# Tuning a minibinder against the caspase-1 CARD

The target is the caspase recruitment domain (CARD) of human caspase-1, a protease that activates inflammatory cytokines. The binding site is a mostly helical surface of glutamates, glutamines and threonines, with both ends of the target chain close by.

Target sequence: MADKVLKEKRKLFIRSMGEGTINGLLDELLQTRVLNKEEMEKVKRENATVMDKTRALIDSVIPKGAQACQICITYICEEDSYLAGTLGLSA

Starting binder, a helical protein of 88 residues: NILEELFRILKHPSLPEVVRAVEVAKEVARNVKDDPEALRQARELGRELEALAAKGSLSDEEWRTFKRILRMLYAVQKTVEEARAAAQ

Computed backbone of the complex, before any changes:
């Protein structure tokens, strides 16, 4: 289940995430309504670094369930194959 | 395999593949029929794909919308498959 994958790989996600990918992922999660506008803006406003944004994002998405987590994973596998490889993700 | 097809289209989107994606969404709907919420989602996403397929060309924003719809379809199909496997 995708939520288990995010939980297990949380530290590696935080350490490995890039600025372009986190911005694209925030936009994706807003457009798929995994996050609302207030949640997305809070992640951006309250977290200065990419690592802090990633931590906040991962922790917001995990409780939203396996489908929400799968949207994250599929986005990364499709849009950032290098990151997907680093994380050991398959779509 | 539906998941392989969806991911292939995601990597290489084109106008013929938008038309193809409508048929893939119908297949997803058939495969998730016993999950009412997943079925509802697949049907809504299929209607969005039909609207895109009716156009002669897509803008950059519409191509991003197309990929978003495919990722959502992928997530619907995969989540139902994994839930079924976990129940066995």
């Amino acid at each position: 289940m995708a939520d288990k994958v995010l939980k297990e790989k949380r530290k590696l996600f935080i350490r490995s995430m890039g600025e372009g990918t986190i911005n694209g992922l925030l936009d994706e999660l807003l457009q798929t309504r995994v996050l609302n506008k207030e949640e997305m803006e809070k992640v951006k406003r309250e977290n200065a670094t990419v690592m802090d944004k990633t931590r906040a994002l991962i922790d917001s998405v995990i409780p939203k369930g396996a489908q929400a987590c799968q949207i994250c994973i599929t986005y990364i596998c499709e849009e950032d194959s290098y990151l997907a490889g680093t994380l050991g993700l398959s779509a | 395999n539906i998941l392989e097809e969806l991911f292939r289209i995601l990597k290489h989107p084109s106008l013929p593949e938008v038309v193809r994606a409508v048929e893939v969404a119908k297949e997803v709907a058939r495969n998730v029929k016993d999950d009412p919420e997943a079925l509802r989602q697949a049907r809504e996403l299929g209607r969005e794909l039909e609207a895109l397929a009716a156009k002669g060309s897509l803008s950059d924003e519409e191509w991003r919308t197309f990929k978003r719809i495919l990722r959502m379809l992928y997530a619907v199909q995969k989540t139902v498959e994994e839930a079924r496997a976990a129940a066995q």

The binder's fourth helix lies across the site, where its Lys67 and Arg71 form salt bridges with target Glu78 and Glu79. Its first helix adds contacts around target Glu78.

All structures and binding outcomes here come from computation, not from measurement. Each variant is made from the current lead, the best design so far, and compared with it.

## Lys11Arg and Thr79Tyr

Binder Lys11 rests on target Glu78 and hydrogen-bonds to its backbone, while binder Thr79 only grazes target Met1, Ala66, Gln67 and Gln70. With arginine and tyrosine in their places, predicted binding is weaker.

Tyr79 settles against target Met1, Ala66 and Gln67, but Arg11 finds no lasting partner, and binder Tyr74 loses its hydrogen bond to target Ala91. The losses may outweigh the added packing.

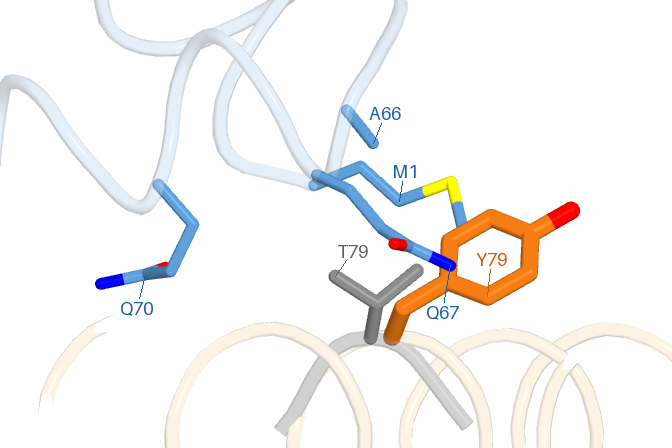
Thr79Tyr, with the old side chain in gray, the new one in orange, and target Met1, Ala66, Gln67 and Gln70 in blue. Only one of the repeated predictions is pictured each time, with dashes for its possible hydrogen bonds; the text goes by what most predictions agree on, which may be fewer bonds.

## Gln41His and Thr79Trp

Binder Gln41, in the third helix, and Thr79 both brush target Gln67. Changing them to histidine and tryptophan is predicted to be severely damaging.

No reliable binding arrangement emerges, so there are no new contacts to interpret. Tryptophan may be too bulky here, though the histidine could also be responsible.

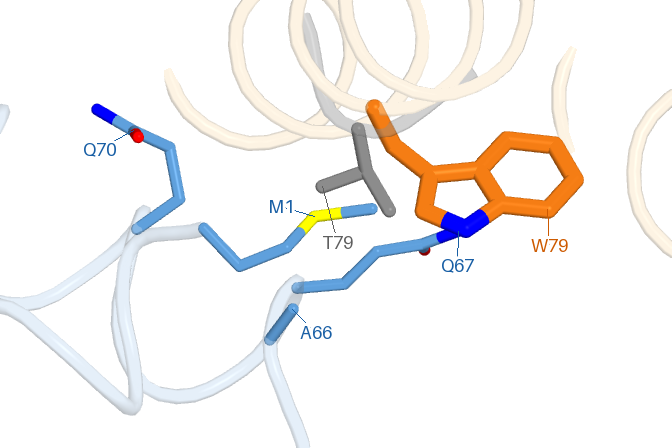
Thr79Trp beside target Met1, Ala66, Gln67 and Gln70.

## Arg71Ala and Thr79His

Binder Arg71 forms salt bridges with target Glu28, Glu78 and Glu79 and leans on target Thr74 and Tyr75. This variant trims it to alanine and turns the loosely engaged Thr79 into histidine. It comes out far behind in the prediction.

The binder's placement becomes uncertain. Removing a positive charge from a cluster of glutamates is a likely cause, although the two mutations cannot be separated.

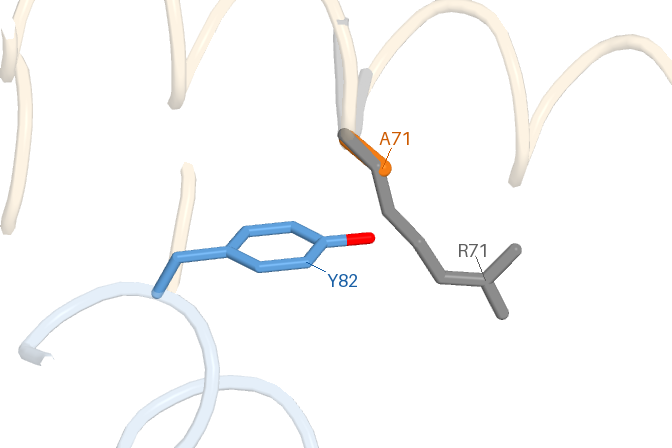
Arg71Ala, with the old binder overlaid on the new pose and target Tyr82 drawn.

## Tyr74Trp and Glu82Thr

Binder Tyr74 lies against target Thr74 and Ala91, hydrogen-bonding to the latter's backbone, and binder Glu82 touches target Met1. Substituting tryptophan and threonine is computed to be highly unfavorable.

The complex cannot be modelled with confidence. Perhaps the double ring does not fit where tyrosine does, or the shorter threonine cannot reach the target.

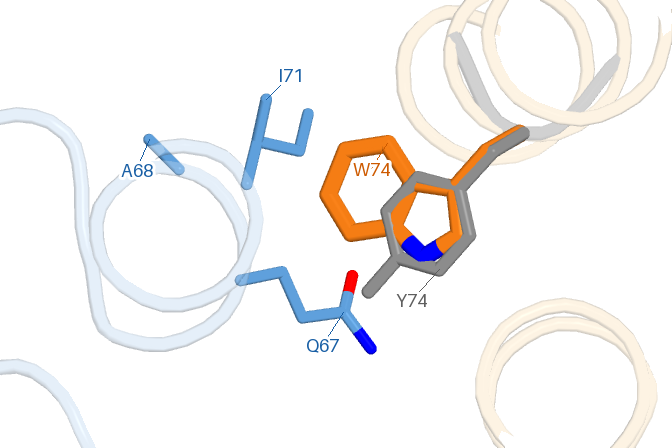
Tyr74Trp, with the old binder overlaid on the new pose near target Gln67, Ala68 and Ile71.

## Tyr74Val and Thr79Leu

Valine replaces the binder ring that covers target Thr74 and Ala91, and leucine replaces the threonine skimming target Ala66 and Gln67. The predicted effect is strongly negative.

There is no dependable pose to inspect. Valine lacks the reach and flat face of an aromatic ring, which plausibly matters, but leucine may contribute too.

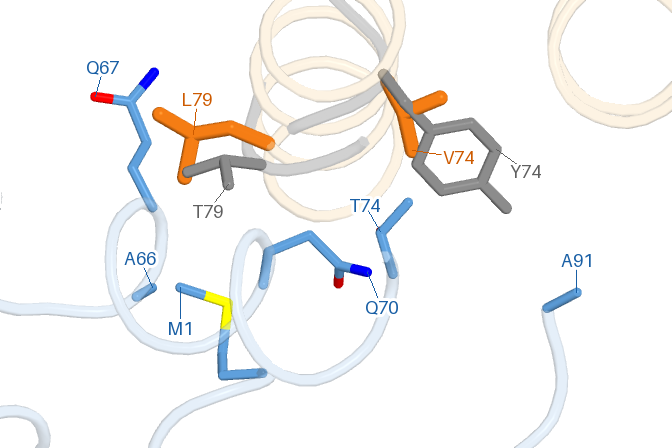
Tyr74Val and Thr79Leu with target Met1, Ala66, Gln67, Gln70, Thr74 and Ala91.

## Arg68His and Arg71Leu

Binder Arg68 lies along target Gln31 and Thr32, one helical turn from the glutamate-bridging Arg71. With histidine and leucine in their respective places, predicted binding is much weaker.

His68 keeps the old contacts and adds a hydrogen bond to target Glu28. Leu71 still touches target Glu28 and Thr74 but cannot form salt bridges. Together with the alanine variant, this suggests that position 71 needs charge as well as bulk.

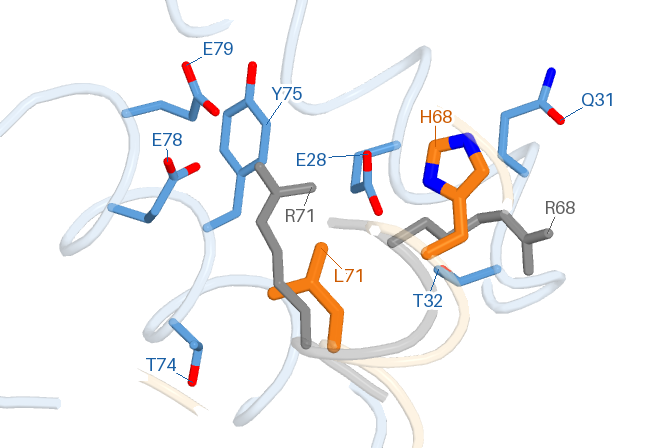
Arg71Leu and Arg68His among target Glu28, Gln31, Thr32, Thr74, Tyr75, Glu78 and Glu79.

## Lys11Arg and Val76His

Arginine again replaces the binder lysine on target Glu78, now with histidine replacing Val76, which just reaches target Gln67. The pair is predicted to be very damaging.

His76 hydrogen-bonds to target Gln67, while Arg11 touches target Glu78 without the backbone bond. Binder Phe7, Tyr74 and Lys78 each lose some packing, so accommodating the larger side chains may disturb the wider interface.

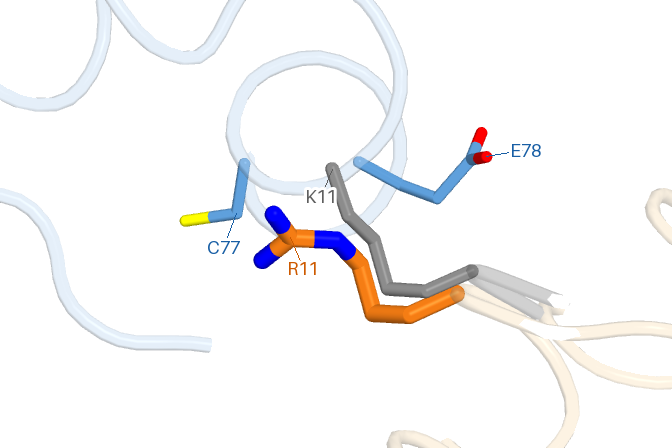
Lys11Arg next to target Cys77 and Glu78.

## Tyr74Phe and Ala83Phe

This variant removes the hydroxyl from binder Tyr74, the hydrogen-bond partner of target Ala91, and enlarges binder Ala83, which hardly meets target Met1. It is predicted to be tolerated, with little net change, and the starting design remains the current lead.

Phe74 loses the hydrogen bond but sits against target Gln70, Thr74 and Ala91, and Phe83 rests on target Met1. The ring at position 74 seems more important than its hydroxyl, unless Phe83 is masking a loss.

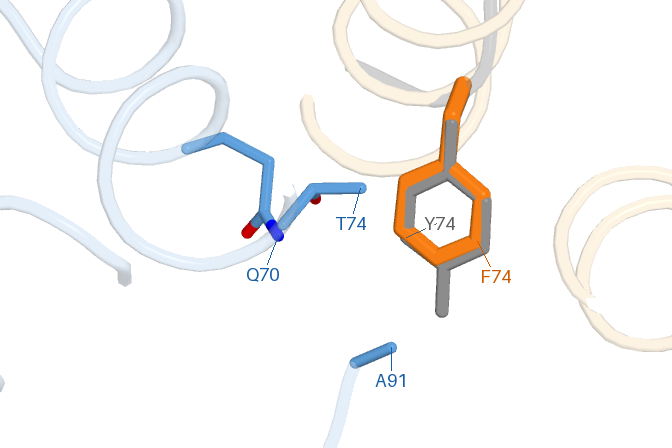
Tyr74Phe with target Gln70, Thr74 and Ala91.

## Asn31Ser and Thr79Val

Binder Asn31, in the second helix, has no stable target contact, and Thr79 has only glancing ones. With serine and valine there, the variant comes out ahead in the prediction and becomes the current lead.

Val79 nestles against target Ala66 and Gln67, while Ser31 stays off the interface. Valine has nearly threonine's shape, with a methyl replacing the hydroxyl, so it probably improves packing without demanding more room. A contribution from Ser31 remains possible.

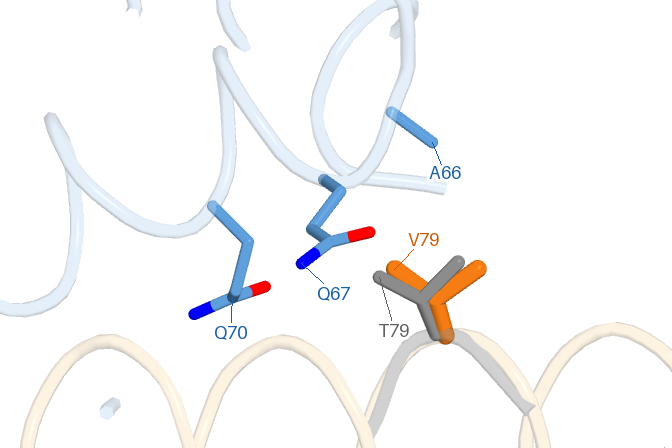
Thr79Val beside target Ala66, Gln67 and Gln70.

## Lys11His and Arg68Thr

In the current lead, binder Lys11 bonds to the backbone of target Glu78, and binder Arg68 touches target Gln31. Histidine and threonine leave predicted binding about the same, and neither is kept.

His11 retains only packing against target Glu78, while Thr68 hydrogen-bonds to target Glu28 and Gln31. Gains and losses may cancel, and neither positive charge appears essential.

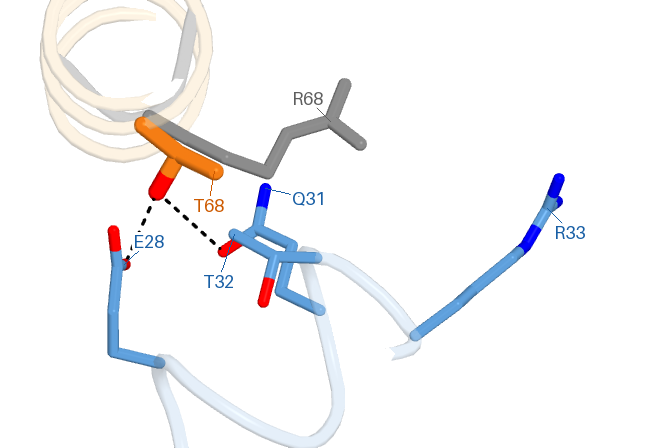
Arg68Thr with target Glu28, Gln31, Thr32 and Arg33.

## Lys33Gly and Ala83Lys

Binder Lys33, in a loop, and Ala83, late in the fourth helix, make no persistent target contact in the current lead. The predicted effect of glycine and lysine is slightly positive, and both are carried forward.

Neither new residue engages the target, although binder Arg71 picks up packing against target Thr74. Any benefit is probably indirect, perhaps from glycine easing the loop's turn.

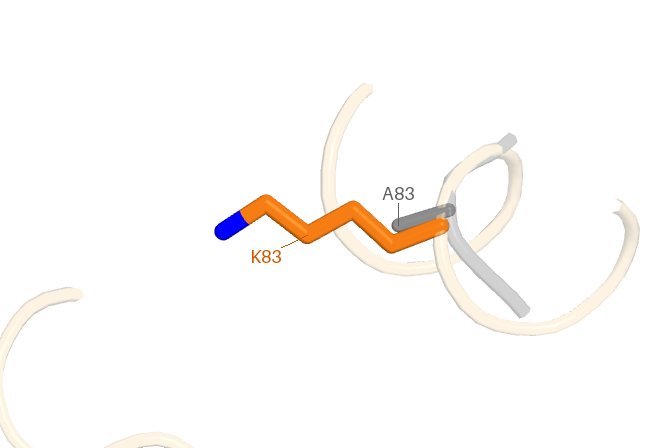
Ala83Lys, with no target residue close enough to draw.

## Phe7Met and Val79Thr

Binder Phe7 presses against target Cys77, Glu78 and Ala91, and Val79 against target Ala66 and Gln67. Introducing methionine and restoring threonine is computed to be strongly unfavorable.

Met7 keeps only target Ala91, and Thr79 only target Gln67. Binder Lys67 loses its salt bridges, and Arg71 loses the one to target Glu78. The original hydrophobic contacts may help hold those charges in register.

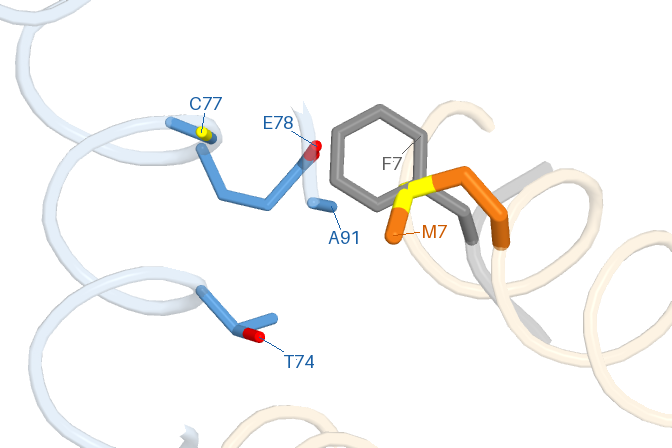
Phe7Met near target Thr74, Cys77, Glu78 and Ala91.

## Phe7Asn and Leu10Asn

Binder Phe7 and Leu10 both contact target Glu78 from the first helix. With asparagine at each position, the variant comes out far behind in the prediction.

It has no trustworthy docked arrangement. Small polar side chains probably erase a hydrophobic patch, and asparagine also tends to destabilize helices.

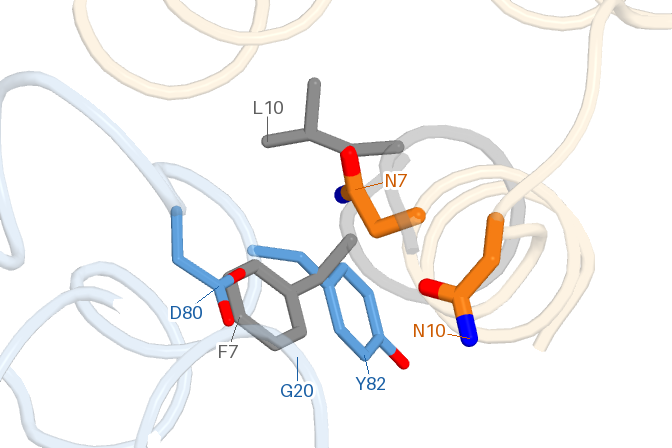
Phe7Asn and Leu10Asn, with the old binder overlaid on the new pose near target Gly20, Asp80 and Tyr82.

## Phe7Lys and Gln41Asn

Lysine replaces the binder ring on target Cys77, Glu78 and Ala91, and asparagine shortens binder Gln41, which by now hydrogen-bonds to target Gln67. Predicted binding is far weaker.

Asn41 preserves that bond, but Lys7 scarcely reaches the target, binder Lys67 loses its salt bridges, and binder Arg68 ends up near the like-charged target Arg33. Even beside a glutamate, a positive charge seems a poor substitute for the ring.

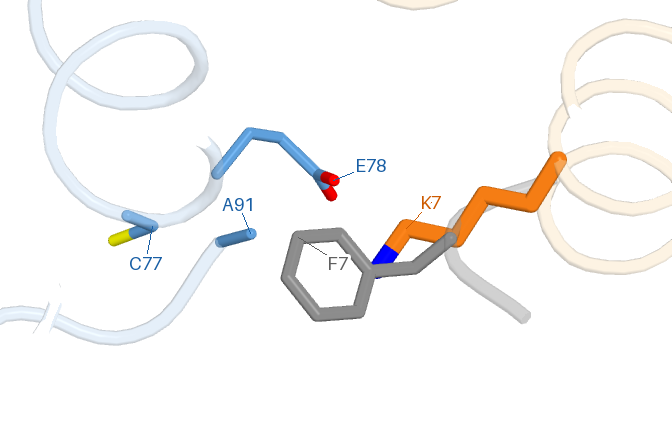
Phe7Lys with target Cys77, Glu78 and Ala91.

## Thr65Gln and Ile69Leu

Binder Thr65 and Ile69 sit in the fourth helix without consistently touching the target. Glutamine and leucine are predicted to be slightly advantageous, making this variant the current lead.

Neither gains a target contact, and binder Arg71 slips off target Thr74, so the contacts do not explain the gain. Both new residues generally suit helices better than their beta-branched predecessors, which may help.

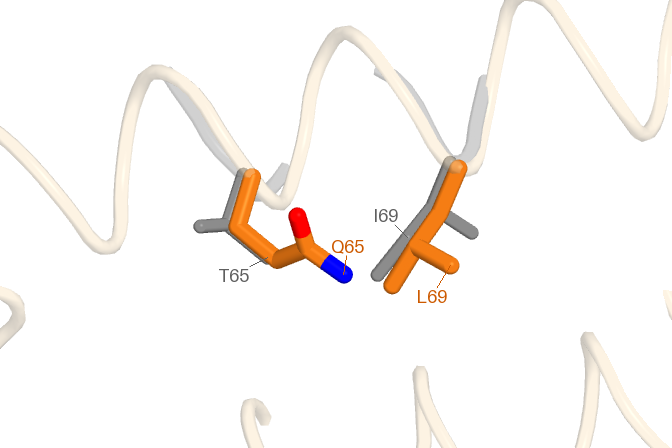
Thr65Gln and Ile69Leu, with no target residue within drawing distance.

## Ala21Ser and Arg47Glu

Binder Ala21 and Arg47, in the second and third helices, lie outside the interface. The predicted effect of serine and glutamate is about neutral, so the current lead stands.

Both new residues also lack target partners. Binder Phe7 loses some packing and Lys67 gains some, among other shifts that apparently balance out.

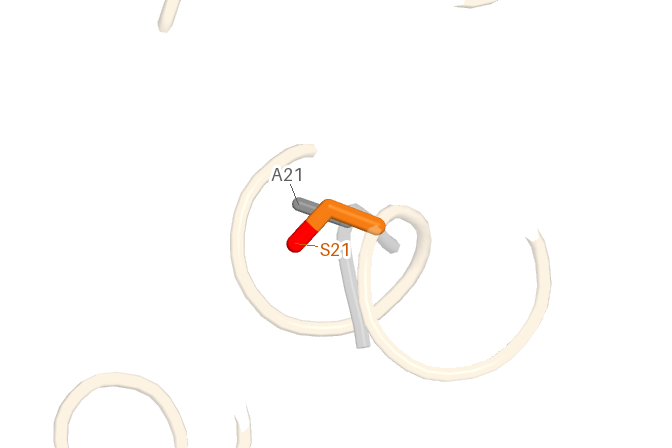
Ala21Ser, with no target residue near enough to show.

## Leu6Ile and Val80Ala

Binder Leu6 and Val80 neighbor Phe7 and Val79 but hold no regular target contacts themselves. Isoleucine and alanine are computed to be slightly favorable, and both join the current lead.

Neither engages the target. Binder Arg71 regains target Thr74, while binder Lys78 loses its hydrogen bond to target Ala91, a trade that does not clearly account for the improvement.

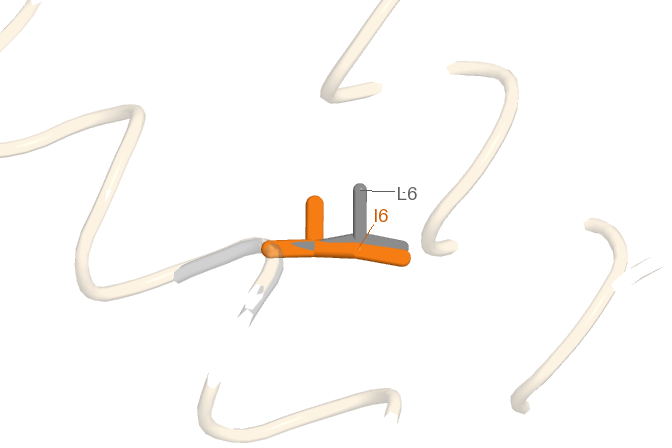
Leu6Ile, with no target residue close enough to appear.

## Gln41Tyr and Arg68Asn

Binder Gln41 hydrogen-bonds to target Gln67, and binder Arg68 stretches over target Glu28, Gln31 and Thr32. With tyrosine and asparagine, the variant comes out behind in the prediction and is dropped.

Tyr41 merely rests on target Gln67, while Asn68 hydrogen-bonds to target Glu28. A salt bridge also appears between binder Glu48 and target Arg33. These gains may not repay the lost bond at position 41 and the reduced packing of Arg71.

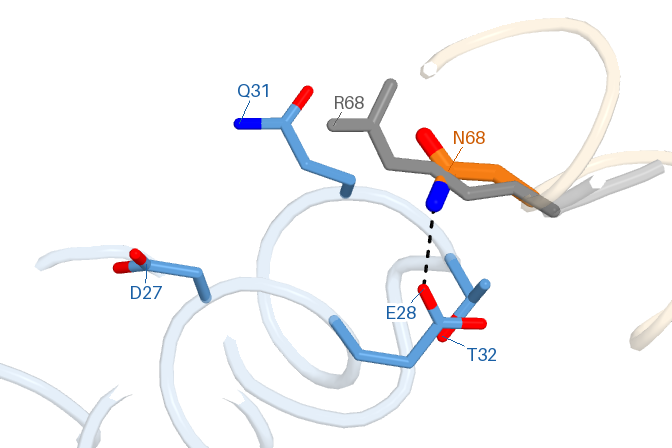
Arg68Asn beside target Asp27, Glu28, Gln31 and Thr32.

## The resulting design

The best design overall is the Leu6Ile and Val80Ala variant, which also inherits Asn31Ser, Lys33Gly, Thr65Gln, Ile69Leu, Thr79Val and Ala83Lys. It comes out far ahead of the starting design in the prediction, with a confidently modelled interface. Of its new residues, only Val79 steadily contacts the target.

Final sequence: NILEEIFRILKHPSLPEVVRAVEVAKEVARSVGDDPEALRQARELGRELEALAAKGSLSDEEWRQFKRLLRMLYAVQKVAEEKRAAAQ

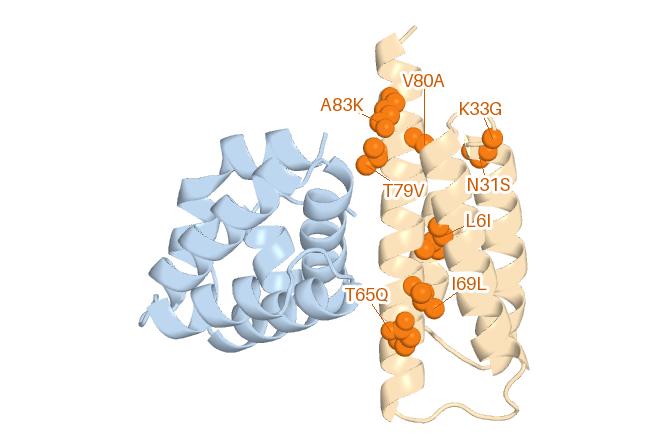
The final complex, with the target in pale blue, the binder in pale orange, and side chains that differ from the start as orange spheres.

## What this target wants from a binder

Because the mutations come in pairs, preferences at single positions are inferences. The predictions favor long, positive side chains at binder positions 67 and 71, facing target Glu78 and Glu79, with Arg71 also reaching target Glu28. They favor aromatic rings nearby: phenylalanine at binder position 7, against target Cys77, Glu78 and Ala91, and tyrosine or phenylalanine at binder position 74, against target Gln70, Thr74 and Ala91.

Around target Gln67, the preferred binder residues are a compact, hydrophobic valine at position 79 and a hydrogen-bonding glutamine at 41. Binder Arg68, Met72, Ala75, Lys78 and Glu82 complete the contact surface, and threonine at 68 is tolerated alongside histidine at 11. Changes outside the interface offer small predicted gains.

The predictions argue against removing the charge at binder position 71, replacing the ring at 7, using tryptophan or valine at 74, or adding bulk at 76 or 79. Extra hydrogen bonds are not enough on their own, since several variants gain them while losing established contacts and are predicted to bind more weakly.